# Fitting a minibinder to a YqcC-like domain

The site on this YqcC-like domain-containing protein from Gammaproteobacteria poses a mixed chemical problem. Its helices present methionines, leucines and aromatic rings, while the adjoining loops expose backbone groups among acidic side chains. A binder has to cover the greasy surface without stranding the polar groups beside it.

Target sequence: MSDAQQVSVLLEQINQEMVRIDLWQSTSPDKAALESSEPFCCDTLTFAQWLEFILLPKMQMLIDSNMPLPTEFLILPMAEESFKGVAQNTTPLLKLIAELDAQFNATIN

Starting binder sequence: NKEEEREKEILKIIIQLAIYTGTKYIIIKLLKKGKISKKSKKILKKNLKKIIKKIKELKKKLIKN

Predicted structure:
Amino acid sequence: MSDAQQVSVLLEQINQEMVRIDLWQSTSPDKAALESSEPFCCDTLTFAQWLEFILLPKMQMLIDSNMPLPTEFLILPMAEESFKGVAQNTTPLLKLIAELDAQFNATIN
Amino acid sequence: NKEEEREKEILKIIIQLAIYTGTKYIIIKLLKKGKISKKSKKILKKNLKKIIKKIKELKKKLIKN
């Protein structure tokens, strides 16, 4: 399985796990925030919203266009801090995010 | 086609900027909230430094194109 296909599988698994534990938002961010001149609506989004509306779609766009993925980049520490205090069991989601981080850093290690 | 290749390069840069910029803002918000462990704070600050560097590199490439 190519690195890009492996990442695409991980993105789908993250999407499905977020839906399964009810962290996937059916309500879009405010329309004005999405159309803002701010860089990619990033200043108004929660971590879960950023995953759903920015990271996962943008990563898939890179894969679909046969473009390089981000490198030297860690999501897991952000996810661990962002999910502290939520009622859901986020351990399976965090494991998937850790696998995604390994893909971002595989070229060195 | 040279114009198509330039447009693809610009698109790649914009998509990657969206990802890195989002990461930057999330880390900044987490560092401001407090109640983060000393270990997590150190990791997030190191990650933030790398993200800022990547954003600068991508913006430079965008101007060049």

The binder has 65 residues, and its long first helix supplies most of the contacts, with the rest coming from a loop and a second helix. Each variant is made from, and compared with, the best design so far, called the parent. All structures and binding outcomes here are computed predictions, with no affinity measurements behind them.

## 1. G22→L

G22→L, in the binder's first helix, is predicted to weaken binding. The glycine only grazes target C42 and W50, whereas leucine rests against W50 and I54. Farther along, however, binder L11, K12 and I19 lose their contacts with target M67, P68 and L55, respectively. The added bulk probably keeps the helix from settling, and the parent keeps its glycine.

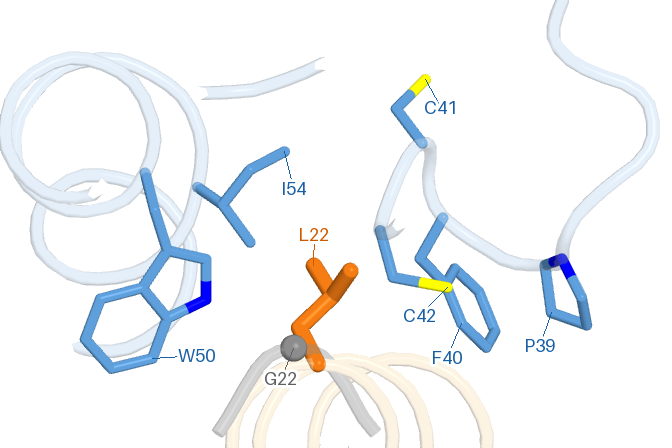
G22→L near target C42, W50 and I54, with the old side chain gray, the new one orange and target residues blue. Here and below, any dashes link polar atoms that lie close in one sampled model; some don't hold up in repeat predictions, and the text doesn't count them.

## 2. Y20→H and K54→R

Pairing Y20→H in the first helix with K54→R in the second leaves predicted binding about the same. Histidine still meets target F73 but gives up the tyrosine's contact with P70 and its hydrogen bond to the T71 backbone. Binder I19 also leaves P70. Arginine turns a simple contact with target E72 into a hydrogen bond to its backbone, which may offset the losses. Neither edit is kept.

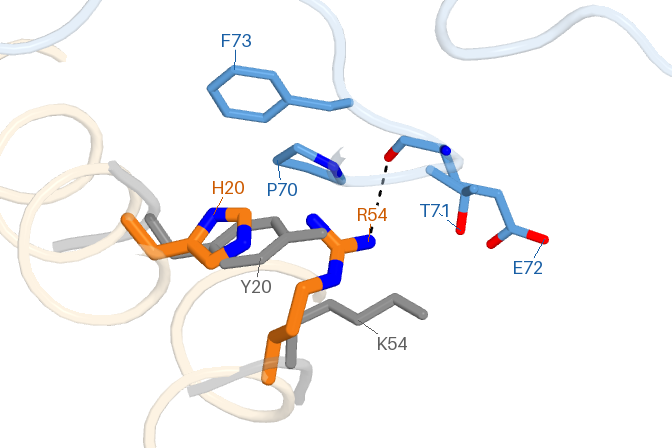
Y20→H and K54→R beside target P70, T71, E72 and F73.

## 3. Y25→F and I27→L

The first-helix edits Y25→F and I27→L make no real difference to predicted binding. Phenylalanine lies against target C42 as tyrosine does, and leucine takes over isoleucine's contact with M78. Binder K29 gains a hydrogen bond to the target D43 backbone and binder L44 reaches E81, but to no evident benefit. The parent stays.

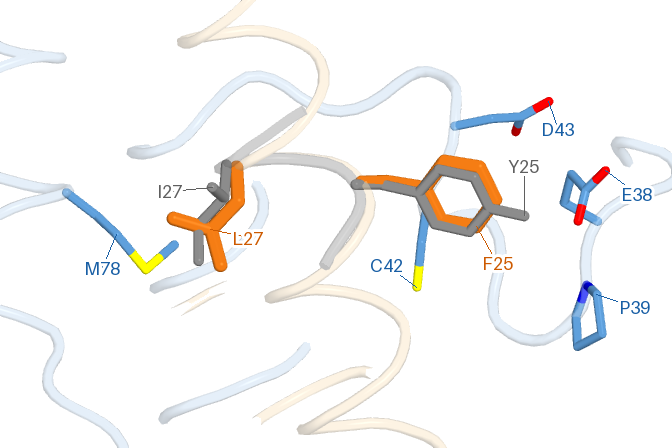
Y25→F and I27→L with target C42, D43 and M78.

## 4. K29→R and N47→E

K29→R in the first helix and N47→E in the second are together predicted to strengthen binding. Lysine hydrogen-bonds to the target L45 backbone, and arginine adds that of D43, as suits a guanidinium group able to bridge carbonyls. Glutamate preserves asparagine's contact and backbone hydrogen bond with target L74.

Elsewhere, binder K54 replaces Y20 as the partner of the target T71 backbone, and binder I19 loses P70. The credit cannot be divided between the edits, and both enter the new parent.

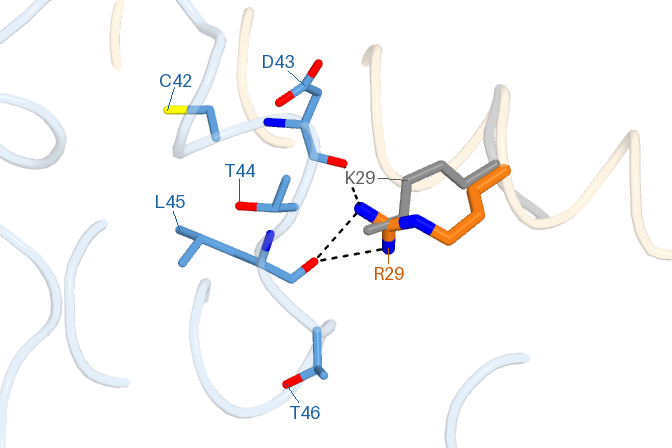
K29→R alongside target D43, T44 and L45.

## 5. E47→K

On its own, E47→K is predicted to weaken binding sharply. Lysine still touches target L74, but its hydrogen bond moves to the E72 backbone. Binder L44 loses target M78, and the bond to the T71 backbone passes from binder K54 back to Y20.

Glutamate can accept a hydrogen bond from a backbone NH, while lysine can only donate. That difference, along with another positive charge on a lysine-rich helix, may unsettle this part of the interface. E47 stays.

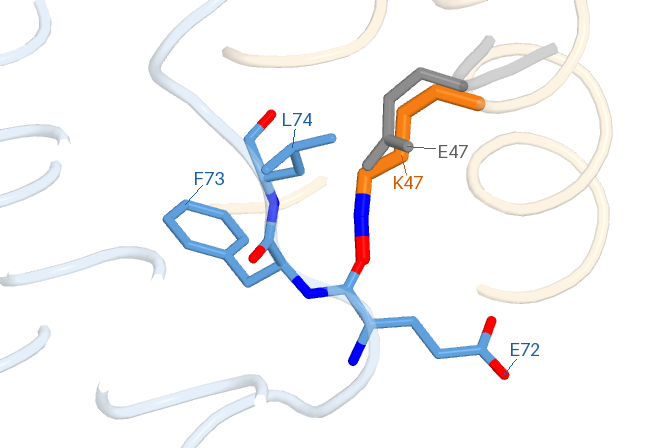
E47→K next to target E72, F73 and L74.

## 6. Y25→N and L44→F

Weaker binding is predicted for Y25→N in the first helix combined with L44→F in the second. Asparagine touches target C42, where the parent's tyrosine lies against D43. Phenylalanine keeps leucine's contacts with target P77 and M78 and extends to E81. Meanwhile, binder E47 and K54 lose their hydrogen bonds to the target L74 and T71 backbones. This variant alone cannot show which edit is responsible, and both are dropped.

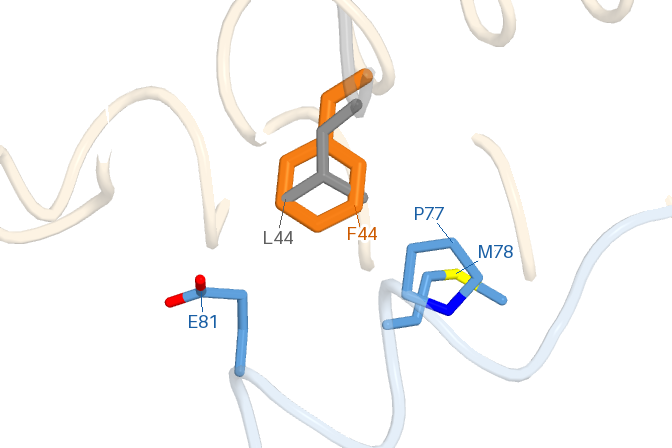
L44→F against target P77, M78 and E81.

## 7. I19→L and E47→K

Combining I19→L with E47→K is predicted to weaken binding greatly. In the parent, first-helix I19 nestles among target L55, K58, M59 and F73, while E47 holds the L74 backbone. The variant cannot be placed reliably on the target, so its contacts are unknown. Since E47→K is very damaging alone, this says little about leucine at position 19. The parent is unchanged.

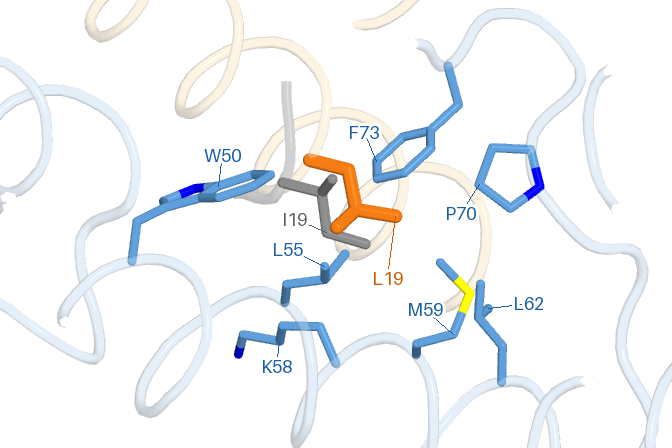
I19→L among target L55, K58, M59 and F73.

## 8. Y20→I and E47→F

With Y20→I and E47→F, predicted binding holds roughly steady. Isoleucine gives up the tyrosine's contacts with target P70 and F73 and only brushes E72. Phenylalanine cannot hydrogen-bond to the L74 backbone, but it spreads over target E72, F73 and L74.

The surrounding contacts rearrange. Binder I19 and T23 leave target F73 and binder L44 leaves M78, while binder S37 hydrogen-bonds to E81 and binder K50 meets E72. The L74 bond thus seems dispensable when other contacts compensate. Neither edit is adopted.

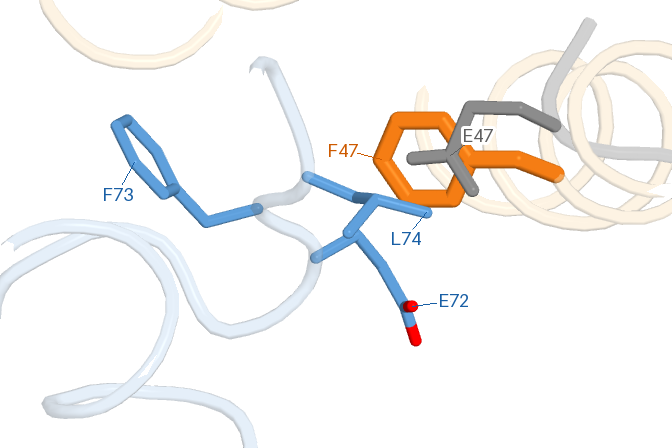
E47→F beside target E72, F73 and L74.

## 9. T21→S and K54→A

T21→S in the first helix and K54→A in the second are predicted to weaken binding. Threonine only skims target P39, whereas lysine hydrogen-bonds to the T71 backbone. Neither replacement makes a lasting contact. Removing the lysine's long reach to the target loop is the likelier cause, although the pair does not isolate it. Both edits are discarded.

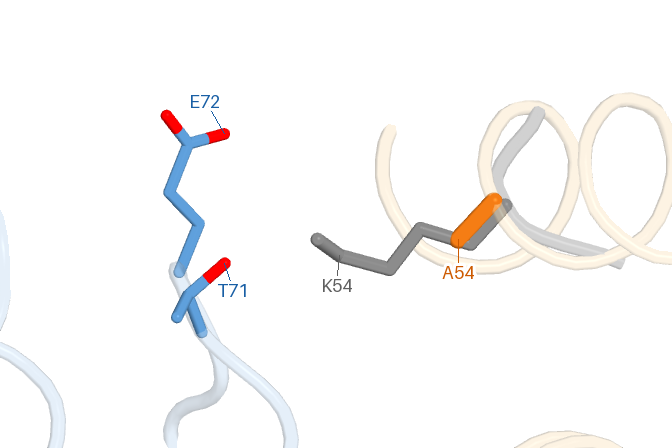
K54→A opposite target T71 and E72.

## 10. L44→F

Made alone, L44→F is predicted to weaken binding. The ring again adds target E81 to the leucine's contacts with P77 and M78, and again binder E47 and K54 lose their bonds to the target backbone. Binder S40 also sits less closely against E81. The larger side chain probably props the second helix away from the target, which could account for variant 6 without involving Y25→N. Leucine remains.

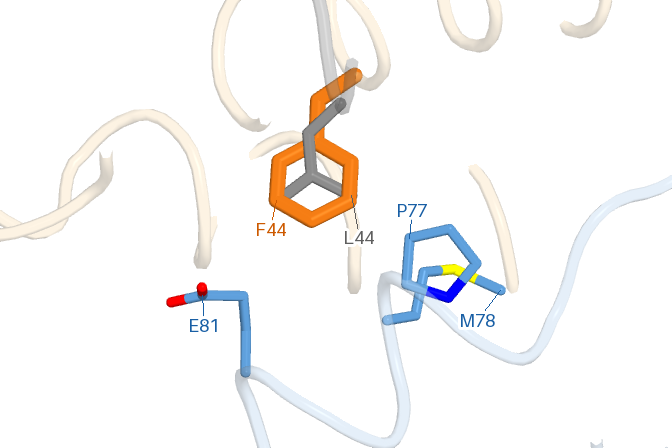
L44→F facing target P77, M78 and E81.

## 11. K8→R and Y20→F

The first-helix pair K8→R and Y20→F is predicted to strengthen binding. Arginine keeps lysine's contact with target M67 and adds hydrogen bonds to the backbones of S65 and N66, where a helix gives way to a loop. Phenylalanine covers target P70 and F73 as before, shedding a hydroxyl that has no target hydrogen bond in the parent. Binder K54 also gains a bond to the E72 backbone.

Arginine's new bonds are a plausible explanation, but either edit could contribute. This variant becomes the parent.

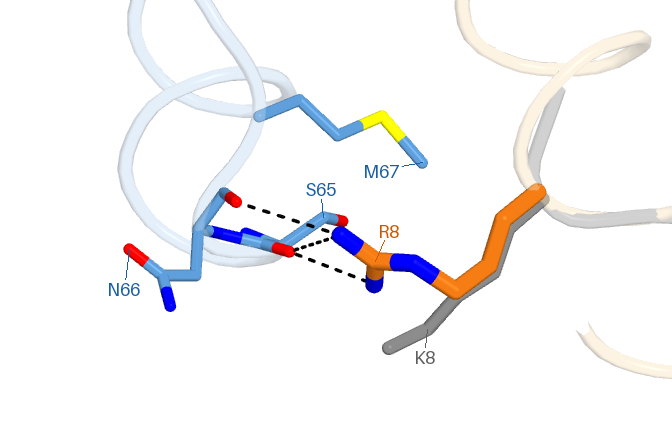
K8→R by target S65, N66 and M67.

## 12. Y25→W and E47→P

For Y25→W with E47→P, the prediction is a severe weakening of binding. Tryptophan retains target C42 but loses D43. Proline gives up glutamate's hold on L74 and finds no stable partner. Along the second helix, binder S40 and I51 lose close contact with target E81 and F73, and binder K54 loses its bond to T71. Proline lacks the NH needed for helical hydrogen bonding, so distortion of that helix is the leading suspect. The parent stands.

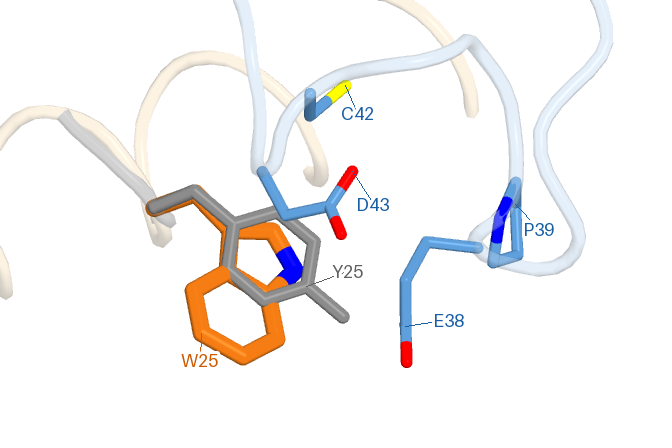
Y25→W near target C42 and D43.

## 13. I15→R and S37→K

I15→R in the first helix, together with S37→K in the binder's loop, is predicted to weaken binding drastically. The parent's I15 fits against target K58, M61 and L62, while S37 has no persistent contact. No trustworthy arrangement of the complex emerges for the variant. Forcing a positive charge into a largely nonpolar patch beside a lysine is the more obvious liability, though S37→K cannot be cleared. Neither is kept.

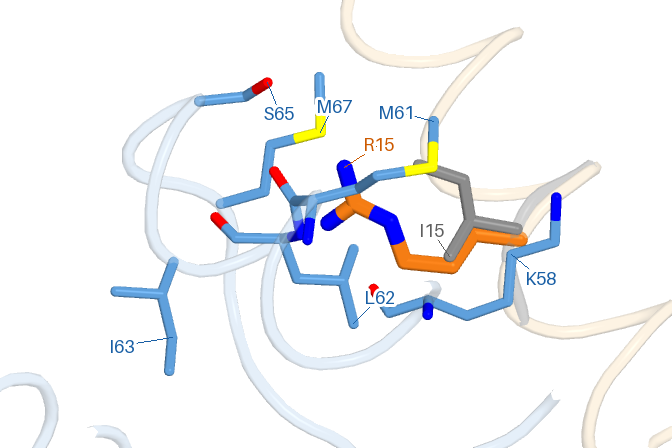
I15→R near target K58, M61 and L62, with the variant laid onto the parent's pose.

## 14. I27→T and E47→L

The variant carrying I27→T and E47→L is predicted to weaken binding. The smaller, more polar threonine all but loses isoleucine's contact with target M78. Leucine touches target F73 in place of glutamate's contact and hydrogen bond with L74. Binder I51 loses F73, and binder K54 releases the T71 and E72 backbones. Unlike in variant 8, little seems to make up for the losses. Either edit may be at fault, and the parent is retained.

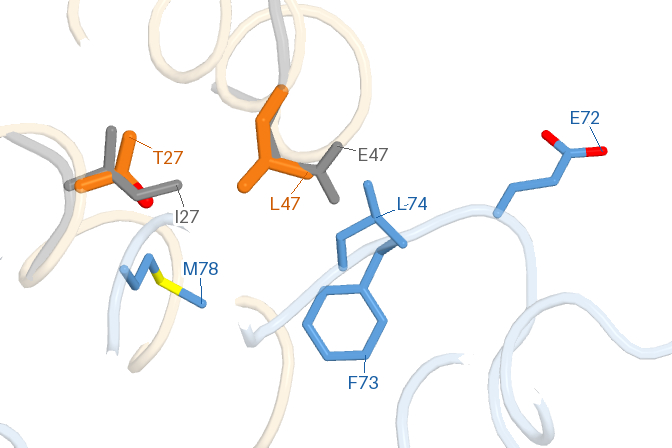
E47→L and I27→T with target E72, F73, L74 and M78.

## 15. K12→W

The single first-helix edit K12→W is predicted to strengthen binding. Both side chains lie against target M67 and P68, but tryptophan also hydrogen-bonds to the P68 backbone. The indole appears well suited here, offering a broad face to methionine and proline and an NH to a neighboring carbonyl. W12 joins the parent.

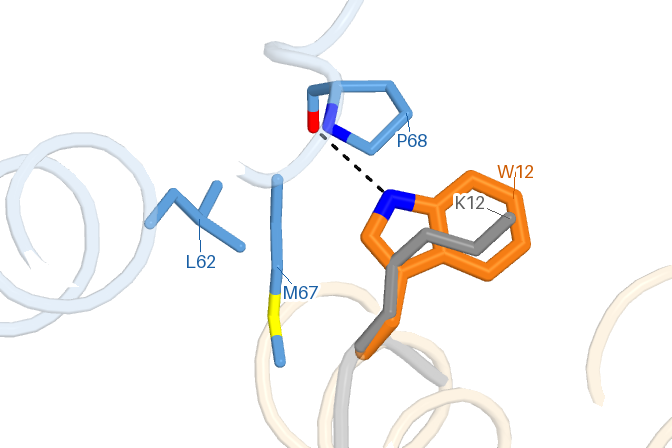
K12→W against target L62, M67 and P68.

## 16. I15→L

Predicted binding is essentially unchanged by I15→L. Leucine meets the same target residues as isoleucine: K58, M61 and L62. This patch seems to accept an aliphatic side chain of that size with either branching pattern. With nothing gained, isoleucine stays.

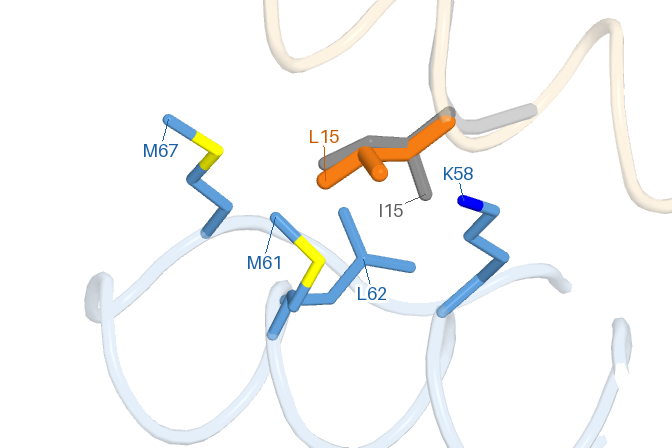
I15→L among target K58, M61 and L62.

## 17. T21→N

T21→N has little effect on predicted binding. A glancing contact with target P39 gives way to an equally faint one with C42. The position appears peripheral, which fits the suspicion that K54→A drives the loss in variant 9. The parent keeps threonine.

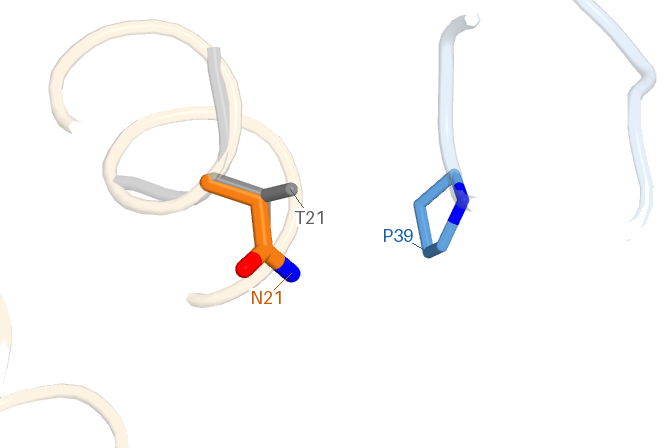
T21→N near target P39.

## 18. F20→H and I26→H

Two first-helix edits, F20→H and I26→H, are predicted to weaken binding. H20 keeps target F73 but loses P70. H26 retains isoleucine's contacts with target F47, W50 and M78 and adds T46. The binder I19 backbone loses a hydrogen bond to target W50, and binder I51 leaves F73.

Histidine at position 20 is tolerated in variant 2, albeit in another context, so suspicion leans toward the polar ring in the greasy pocket around position 26. Both edits are set aside.

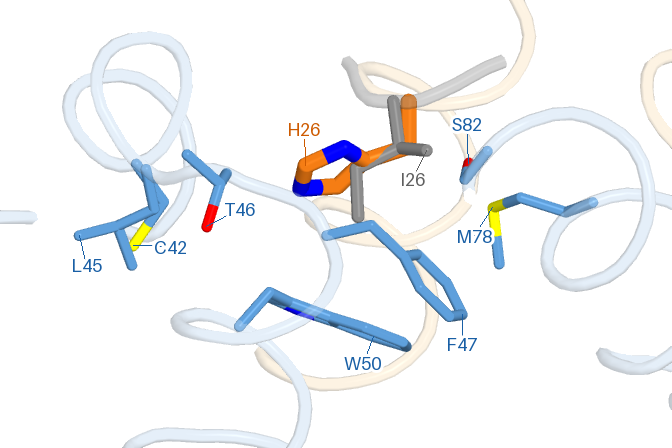
I26→H amid target T46, F47, W50 and M78.

## 19. Q16→M and Y25→G

Q16→M and Y25→G, both in the first helix, leave predicted binding about where it is. Methionine makes firm contact with target P70, which the parent's glutamine hardly reaches. Glycine gives up the tyrosine's contacts with C42 and D43, apart from a trace at D43, while binder R29 gains target T44. Either the ring matters little or these gains mask its loss. The parent is kept.

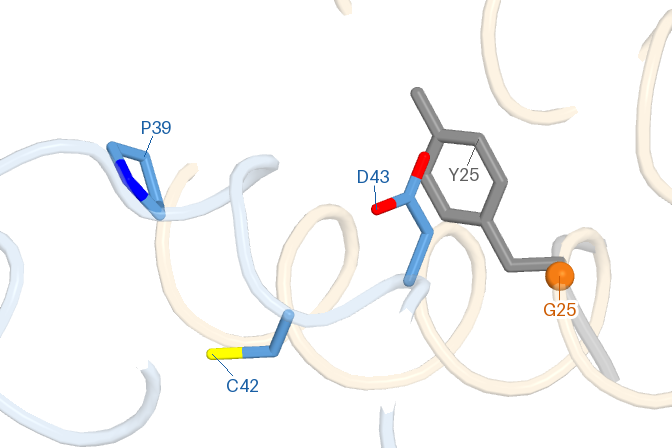
Y25→G beside target P39, C42 and D43.

## What this target wants from a binder

The best design is variant 15, which carries K8→R, K12→W, Y20→F, K29→R and N47→E. Its interface is modelled with confidence, and it is predicted to bind far more strongly than the starting design.

Final binder sequence: NKEEEREREILWIIIQLAIFTGTKYIIIRLLKKGKISKKSKKILKKELKKIIKKIKELKKKLIKN

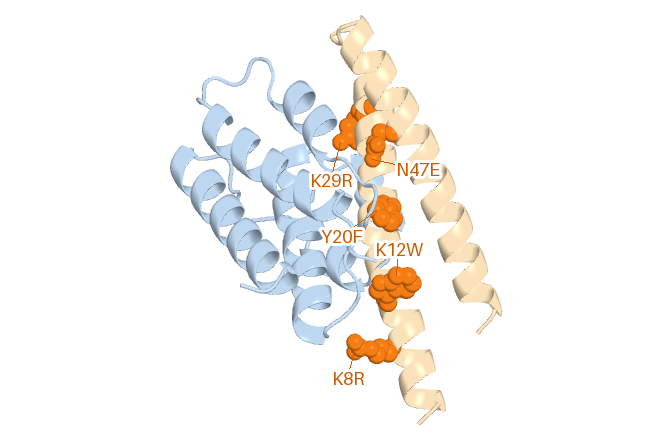
The final complex, with the target pale blue, the binder pale orange and side chains that differ from the start as orange spheres.

The predictions favor a nonpolar core of modest side chains. Binder I15 covers target M61 and L62, with leucine serving equally well, and binder I19 meets L55 and F73. Binder I26, I27, L30 and L44 surround target M78, while binder F20, T23 and I51 gather on F73.

Around that core, they favor side chains that reach the target's backbone. The clearest case is tryptophan at binder position 12, against target M67 and P68. Arginines at positions 8 and 29 and glutamate at 47 also fit this pattern, though each arrives with a partner edit. A long, basic residue at 54 suits the target T71–E72 backbone. Binder positions 21 and 25 appear more forgiving.

The changes to avoid are leucine at binder position 22, phenylalanine at 44 and lysine at 47. Paired edits also argue, less firmly, against proline at 47, positive charge at 15, polar residues at 26 or 27, and shortening the side chain at 54. In these models, extra local contact is a poor bargain when it costs contacts farther along the helix.